The surface that the nanobody covered on its target, a DUF2750 domain-containing protein, was made up of the amino terminus, parts of several helices, and neighboring strands and loops. It presented aromatic and aliphatic side chains interspersed with glutamates.

Target sequence: MSQESESYYEGCEERYGAFIDAVAESREVWILVNEGGAFLKIYAEEEDFEYLPVWPDSDSAAQYAQGESGLVPHSVALPEFMKRWVEGLTQDKLEVGVWPGEDGSVWVLSPEELKAELTEVLSGF

Starting nanobody sequence: QVQLQESGGGLVQAGGSLRLSCAASGSPVRHYVVTWYRQAPGKQREWVATMFLGFPIEYASSVEGRFTLSRDNAKNTVYLQMNSLKPEDTAVYYCNLKGPRGDYWGQGTQVTVSS

Predicted starting complex, target first:
Amino acid sequence: MSQESESYYEGCEERYGAFIDAVAESREVWILVNEGGAFLKIYAEEEDFEYLPVWPDSDSAAQYAQGESGLVPHSVALPEFMKRWVEGLTQDKLEVGVWPGEDGSVWVLSPEELKAELTEVLSGF
Amino acid sequence: QVQLQESGGGLVQAGGSLRLSCAASGSPVRHYVVTWYRQAPGKQREWVATMFLGFPIEYASSVEGRFTLSRDNAKNTVYLQMNSLKPEDTAVYYCNLKGPRGDYWGQGTQVTVSS
């Protein structure tokens, strides 16, 4: 495995871990919404699926939205995310993409898989 | 929980081809870093190829141009197409899925290339 692919993978892993830790502490999940209140979804054309990008804080979400007018960070309280959003995303066949990198890297998982991870981390507090 | 089933190994003459399959259940394979390894008797496990969403597929220099890694999301299966096989490719081939919740391994499939 090349150093480039190791860096790509390590970047995703680091952002994933940092996201989990930040959300466990802040009890908030950050997304982007447009002026109409609709949340941003990303279509992965080659893989033919959609995902909700999520961030650990407002600044990270705002950084991603840079250069895109009408997108603003929006926080979702963790209890609301775990109960309502996970169900809604699953019904809509949306996955979750954790903190997309500038290189296009993103760790994607099902809403239920993310819920299970957060539940495990919170039980350790 | 993810379960993996490898298949497609066997005996083939040098210059021949085989296609290995790694079928997963319990979670989509695109959620994982997918890696094929191989291990010949008396040798250390050798990295063969890696696939991760959004990154170009990488191959070990010893197999590049001969092996092709691909994914069929509808069947939740990863394939390793092995062409122009050499006796040096003889090994047990393992599929590995690495994700944030777990690191999953298949049981391996034997590939034997005769001269």

Residues are numbered sequentially along each chain, without an antibody numbering scheme. All structures and effects on binding were predicted by computation, and none was measured. Each step altered the nanobody and was compared with the parent sequence, meaning the best design up to that point.

The first step was Phe55Asn in CDR2, where the phenylalanine lay against Glu4, Ser5 and Tyr8 of the target's amino-terminal helix. The variant was predicted to bind more weakly and was set aside. Asparagine only grazed the target's Tyr8 and Glu46, suggesting that it was too short and polar to cover this helix face.

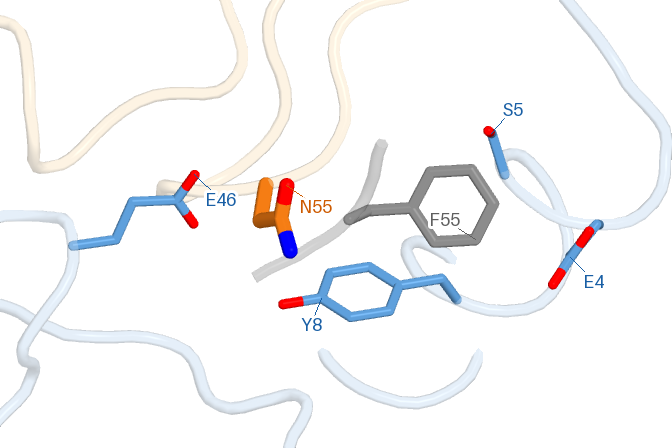
Phe55Asn, with the old side chain in gray, the new one in orange, and target residues Glu4, Ser5, Tyr8 and Glu46 in blue. In every panel, a dashed line is a polar contact in that particular model; the text follows the consensus of the predictions, so the two can differ.

Lys98Ser shortened a CDR3 side chain that rested on the target's Tyr9. The calculation disfavored it, and lysine stayed. Serine made only a glancing contact with target Trp107. The methylene groups of a lysine can lie along an aromatic ring, and serine probably lacked the reach to do so.

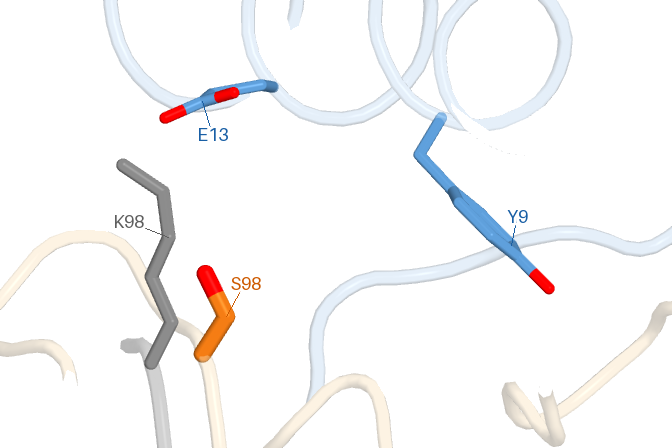
Lys98Ser beside target Tyr9 and Glu13.

Gly54Phe added a ring in CDR2, where the glycine had formed a backbone hydrogen bond with target Tyr8. Predicted binding improved, and the variant became the parent sequence. The ring settled against the target's Ala44, Tyr51 and Val106, apparently filling a hydrophobic recess that glycine had left empty.

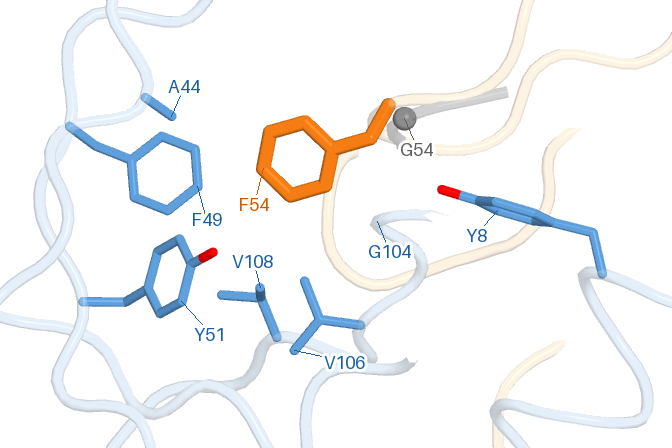
Gly54Phe among target Tyr8, Ala44, Phe49, Tyr51, Val106 and Val108.

Phe54Ile exchanged that ring, with its contacts to Ala44, Tyr51 and Val106, for a branched aliphatic group. Predicted binding was greatly reduced, so phenylalanine remained. Isoleucine touched the same target residues and Glu47 as well, but nearby contacts shifted, with the binder's Phe52 losing target Tyr9 and Cys12 while gaining Ser5. Hydrophobicity alone was evidently insufficient, and branching close to the backbone may have disturbed the loop.

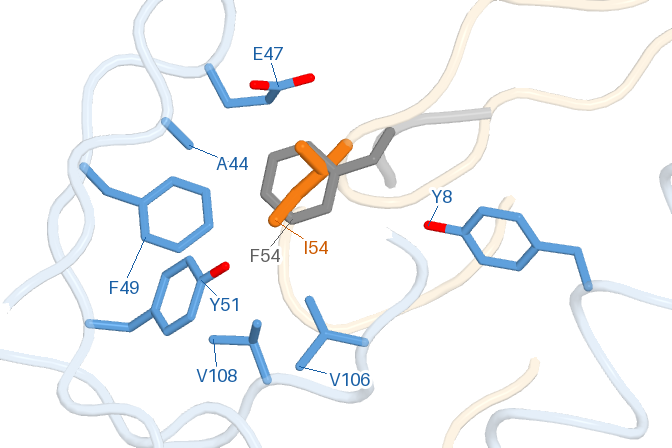
Phe54Ile with target Ala44, Glu47, Tyr51 and Val106.

The next step was Arg30Phe/Phe52Met. In CDR1, Arg30 lay against target Phe49 and formed a salt bridge with Glu95, while in CDR2, Phe52 touched target Tyr8, Tyr9, Cys12 and Trp107. The pair outperformed the parent sequence in silico, and both changes were carried forward. Phe30 met Phe49 and Glu95, and Met52 met Ser5 and Tyr8. The salt bridge at position 30 was gone, as was one between the binder's Arg71 and target Glu47, a residue that Phe54 now touched. Aromatic contact with Phe49 or the flexibility of methionine may have outweighed these losses, but neither change could be credited separately.

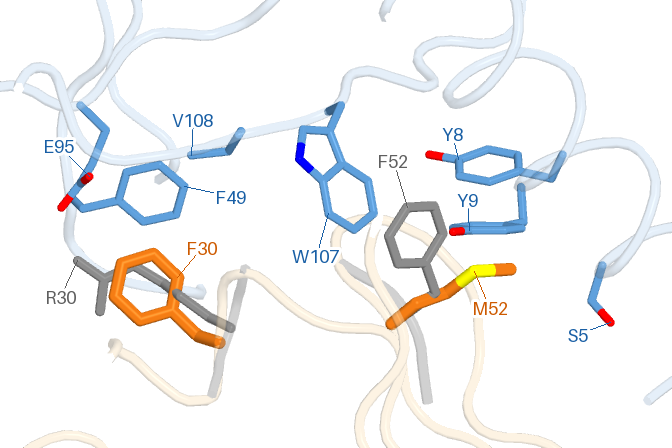
Arg30Phe/Phe52Met with target Ser5, Tyr8, Tyr9, Phe49, Glu95 and Trp107.

Phe55Asn was then tried in this new background, where the ring still covered target Glu4, Ser5 and Tyr8. Again the change was expected to hurt, and it was dropped. Asparagine now formed a hydrogen bond with Ser5, which seemingly did not repay the lost contact along the helix.

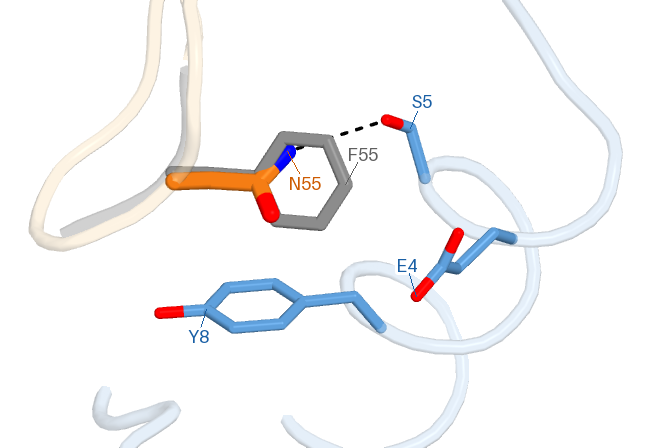
Phe55Asn against target Glu4, Ser5 and Tyr8.

His31Tyr enlarged a CDR1 residue that was hydrogen-bonded to target Glu95 and Glu113 and nestled against Val108, Leu109 and Ser110. The variant was predicted to bind far more weakly and was discarded. Tyrosine touched all of these residues and bonded to Glu95 and the Ser110 backbone, but the hydrogen bond to Glu113 was lost. The compact imidazole, with a nitrogen on either side, was probably better shaped to bridge the glutamates.

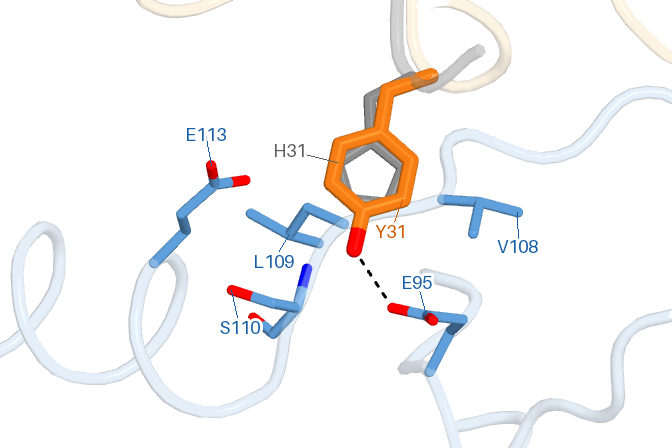
His31Tyr with target Glu95, Val108, Leu109, Ser110 and Glu113.

Met52Ile replaced the methionine that lay on target Ser5 and Tyr8. It underperformed in silico, leaving the parent sequence as it was. Isoleucine retained only Tyr8, perhaps because its shorter, branched side chain could not extend along the helix.

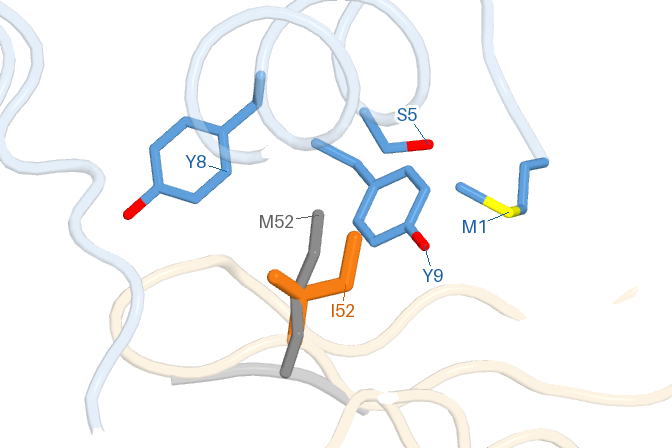
Met52Ile near target Met1, Ser5, Tyr8 and Tyr9.

Phe54Met was made where the ring now contacted target Ala44, Glu47, Phe49 and Val106 and the backbone bonded to Tyr8. The calculation strongly disfavored the change, and it was not kept. Methionine formed backbone hydrogen bonds with Tyr8 and Glu47 but lost the ring's close contacts, suggesting that a slender, flexible chain filled the recess poorly.

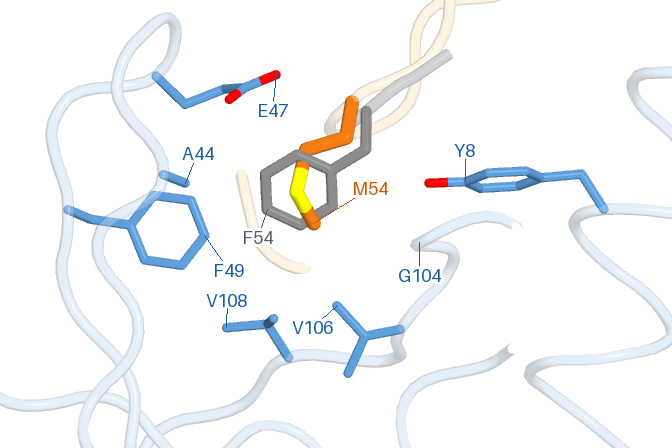
Phe54Met with target Tyr8, Ala44, Glu47, Phe49 and Val106.

Ser27Asp/Phe30Trp altered CDR1 at a serine hydrogen-bonded to target Glu113 and at the ring touching target Phe49 and Glu95. Predicted binding was reduced, and neither change was retained. Asp27 placed a negative charge beside Glu113, and the binder's His31 lost its hydrogen bond to that glutamate. Trp30 kept only Phe49. Charge repulsion was a plausible cause, although the bulkier indole may have contributed.

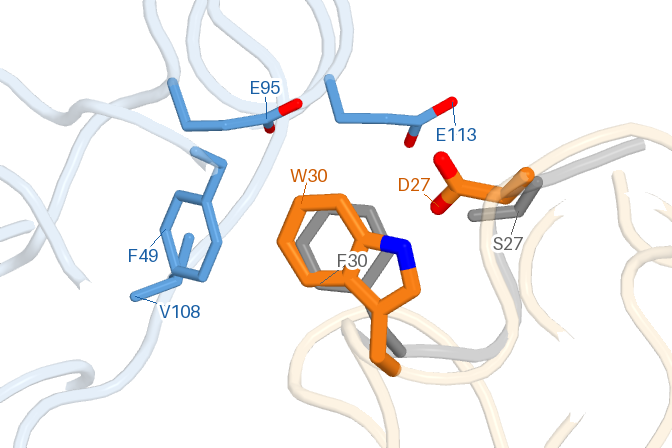
Ser27Asp/Phe30Trp with target Phe49, Glu95, Val108 and Glu113.

Val33Ile/Pro100Val combined a change in CDR1, where valine touched target Tyr9, with one in CDR3, where proline lay against target Tyr16 and Trp107. This variant was predicted to bind more weakly and was also set aside. The existing contacts survived and Ile33 additionally reached Trp107, so they did not explain the result. Loss of proline's rigidity was one untested possibility.

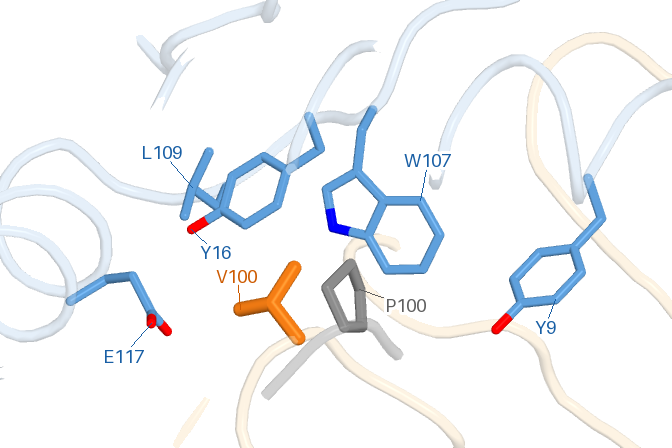
The Pro100Val change with target Tyr9, Tyr16 and Trp107.

Phe54Tyr added a hydroxyl to the ring seated among target Ala44, Glu47, Phe49 and Val106. It fell far short of the parent sequence in silico and was rejected. Tyrosine held only Ala44 and Val106, and the backbone hydrogen bond to target Tyr8 disappeared. The recess may have had neither room nor a partner for the hydroxyl.

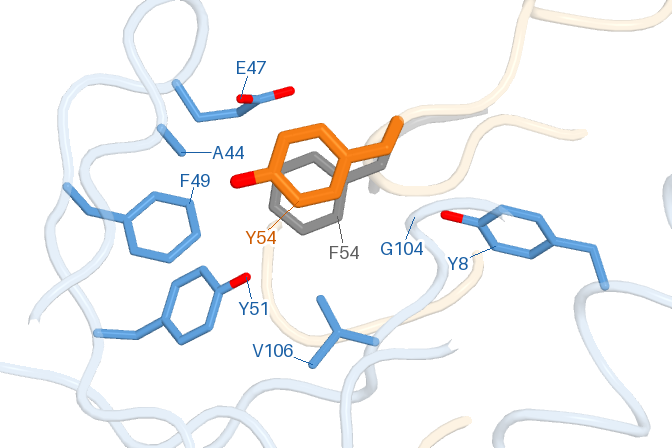
Phe54Tyr with target Tyr8, Ala44, Glu47, Phe49 and Val106.

Phe30Ile removed the aromatic ring next to target Phe49 and Glu95. The change was expected to hurt considerably, and phenylalanine was kept. Isoleucine still touched Phe49 but no longer Glu95, and a new hydrogen bond from the binder's Asn73 to the backbone of target Glu47 did not compensate. A flat ring probably spanned this site better than a short, branched group.

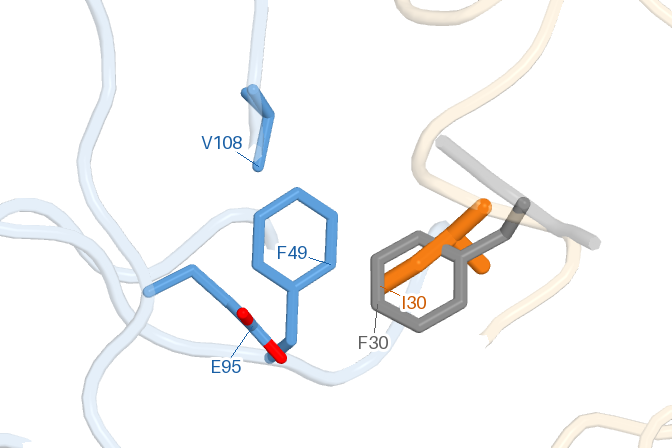
Phe30Ile with target Phe49, Glu95 and Val108.

Phe55Leu put an aliphatic side chain in place of the ring on target Glu4, Ser5 and Tyr8. Predicted binding was essentially unchanged, and the parent sequence stood. Leucine preserved contact with Ser5 and Tyr8, while the neighboring Phe54 gained target Val108 and a backbone hydrogen bond to Glu47. Aromaticity therefore seemed dispensable at position 55.

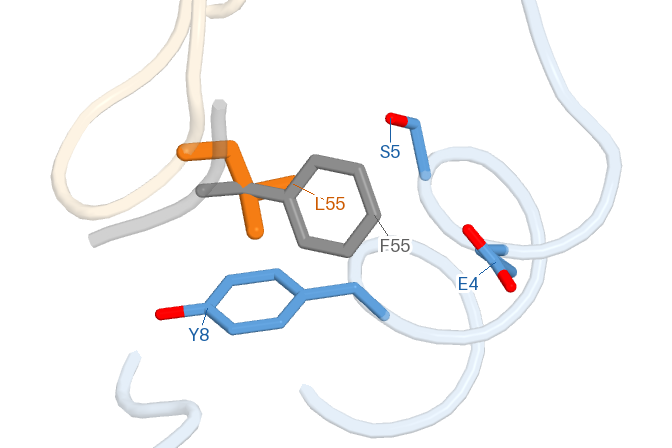
Phe55Leu against target Glu4, Ser5 and Tyr8.

Phe55Tyr instead extended the ring on that same helix face with a hydroxyl. The calculation showed no real preference, so the change was not adopted. Tyrosine lay against target Ser5 and Tyr8 and bonded to the Ser5 backbone, but lost Glu4. The gain and the loss may have roughly canceled.

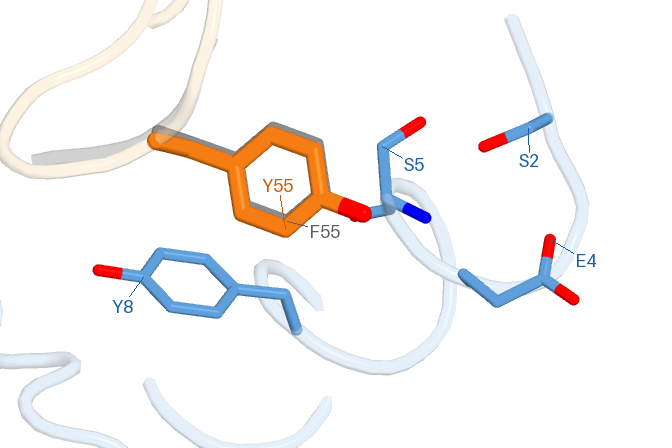
Phe55Tyr with target Ser2, Glu4, Ser5 and Tyr8.

Phe55Arg brought a long, positively charged side chain to the position facing target Glu4, Ser5 and Tyr8. The variant was predicted to bind more tightly and became the parent sequence. Arginine lay along Glu4 and Tyr8, formed a salt bridge with Glu4 and donated a hydrogen bond to Ser5. The binder's Met52 also gained target Met1, and Phe54 closed against Tyr8. Arginine probably succeeded by covering the helix, which asparagine had not done, while adding a complementary charge that the neutral residues lacked.

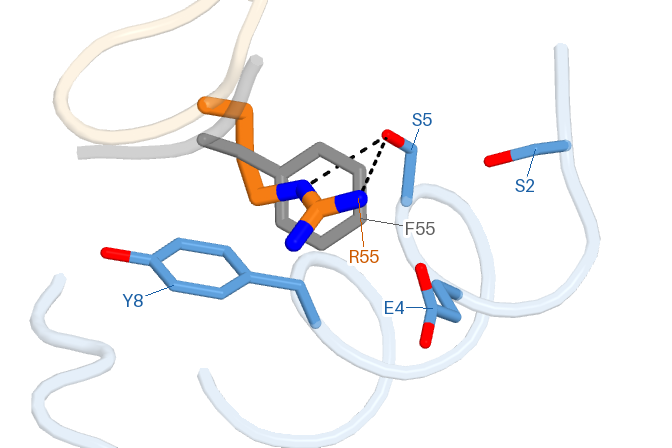
Phe55Arg with target Ser2, Glu4, Ser5 and Tyr8.

Ser27Tyr/His31Lys changed both CDR1 residues that were hydrogen-bonded to target Glu113, including the histidine that also bonded to Glu95. Predicted binding dropped sharply, and the pair was discarded. Tyr27 kept the bond to Glu113. Lys31 formed a salt bridge with Glu95 but gave up Glu113 and the histidine's fit against target Val108, Leu109 and Ser110. Elsewhere, the binder's Phe30 lost Glu95 and its Pro100 lost target Tyr16. Given the earlier His31Tyr result, removal of the histidine was the likelier cause, though it was not isolated here.

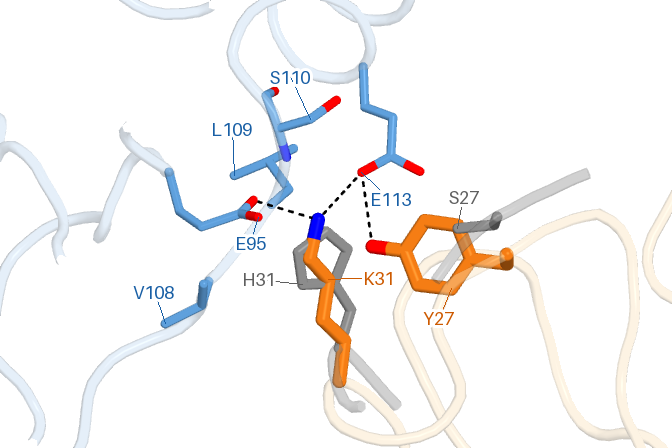
Ser27Tyr/His31Lys with target Glu95, Val108, Leu109, Ser110 and Glu113.

Ser27Asn/Glu58His replaced the serine bonded to target Glu113 and a CDR2 glutamate bonded to target Ser5 and to both the backbone and side chain of Ser2. The combination was strongly disfavored by the calculation and was not carried forward. Asn27 maintained the bond to Glu113, whereas His58 traded the serine contacts for a hydrogen bond to target Glu4. The binder's Thr50 and Met52 lost target Met1, and its Val33 lost Tyr9. Although other contacts formed, this suggested that Glu58 had helped hold the target's amino terminus in place, an inference the paired changes could not confirm.

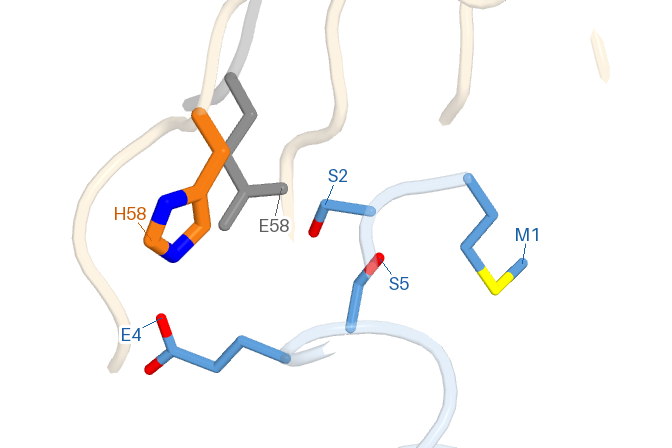
The Glu58His change with target Met1, Ser2, Glu4 and Ser5.

Phe54Met was revisited with Arg55 present, the ring now touching target Tyr8, Ala44, Glu47, Phe49, Val106 and Val108. It underperformed in silico, and phenylalanine stayed. Methionine reached Phe49, Tyr51 and Val106 and formed a backbone hydrogen bond with Glu47, and the binder's Arg71 regained its salt bridge to that glutamate. Even so, methionine appeared to fill the recess less completely than the ring.

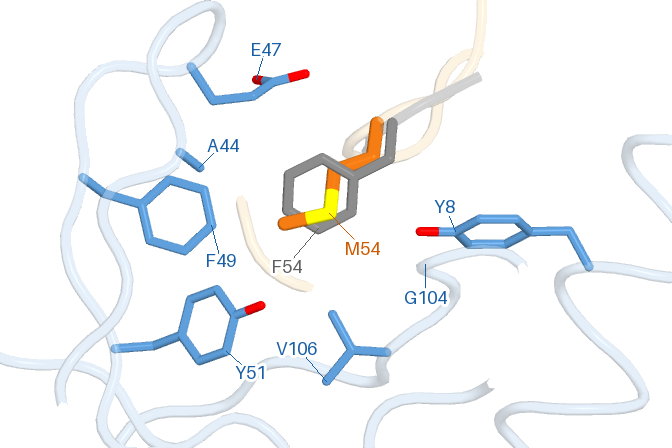
Phe54Met with target Tyr8, Ala44, Glu47, Phe49, Tyr51 and Val106.

The best design overall carried Arg30Phe/Phe52Met/Gly54Phe/Phe55Arg. It was predicted to bind far more tightly than the starting nanobody, and its interface was modeled with confidence.

Final nanobody sequence: QVQLQESGGGLVQAGGSLRLSCAASGSPVFHYVVTWYRQAPGKQREWVATMMLFRPIEYASSVEGRFTLSRDNAKNTVYLQMNSLKPEDTAVYYCNLKGPRGDYWGQGTQVTVSS

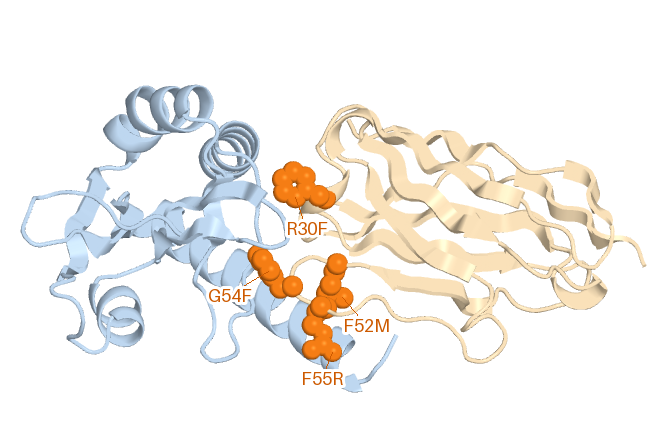
The whole final complex, with the target in pale blue, the binder in pale orange and the side chains that differ from the start as orange spheres.

Against this target, the predictions favored specific shapes at the binder's CDR1 and CDR2 positions. Position 54 called for phenylalanine in the recess around target Ala44, Phe49 and Val106, in preference to glycine, isoleucine, methionine or tyrosine. Position 30 favored phenylalanine over isoleucine beside target Phe49, and position 31 favored histidine bridging target Glu95 and Glu113. Along the target's amino-terminal helix, flexible methionine was preferred to isoleucine at position 52. Position 55 tolerated leucine or an aromatic ring, disfavored the small, polar asparagine, and did best with arginine, which both covered target Tyr8 and paired with Glu4.

The calculation also favored keeping the binder's long Lys98 on target Tyr9. On the weaker evidence of paired changes, it supported retaining Ser27, Val33, Glu58 and Pro100, and avoiding a negative charge next to target Glu113. An added hydrogen bond or salt bridge was generally not expected to help when it came at the cost of a close fit.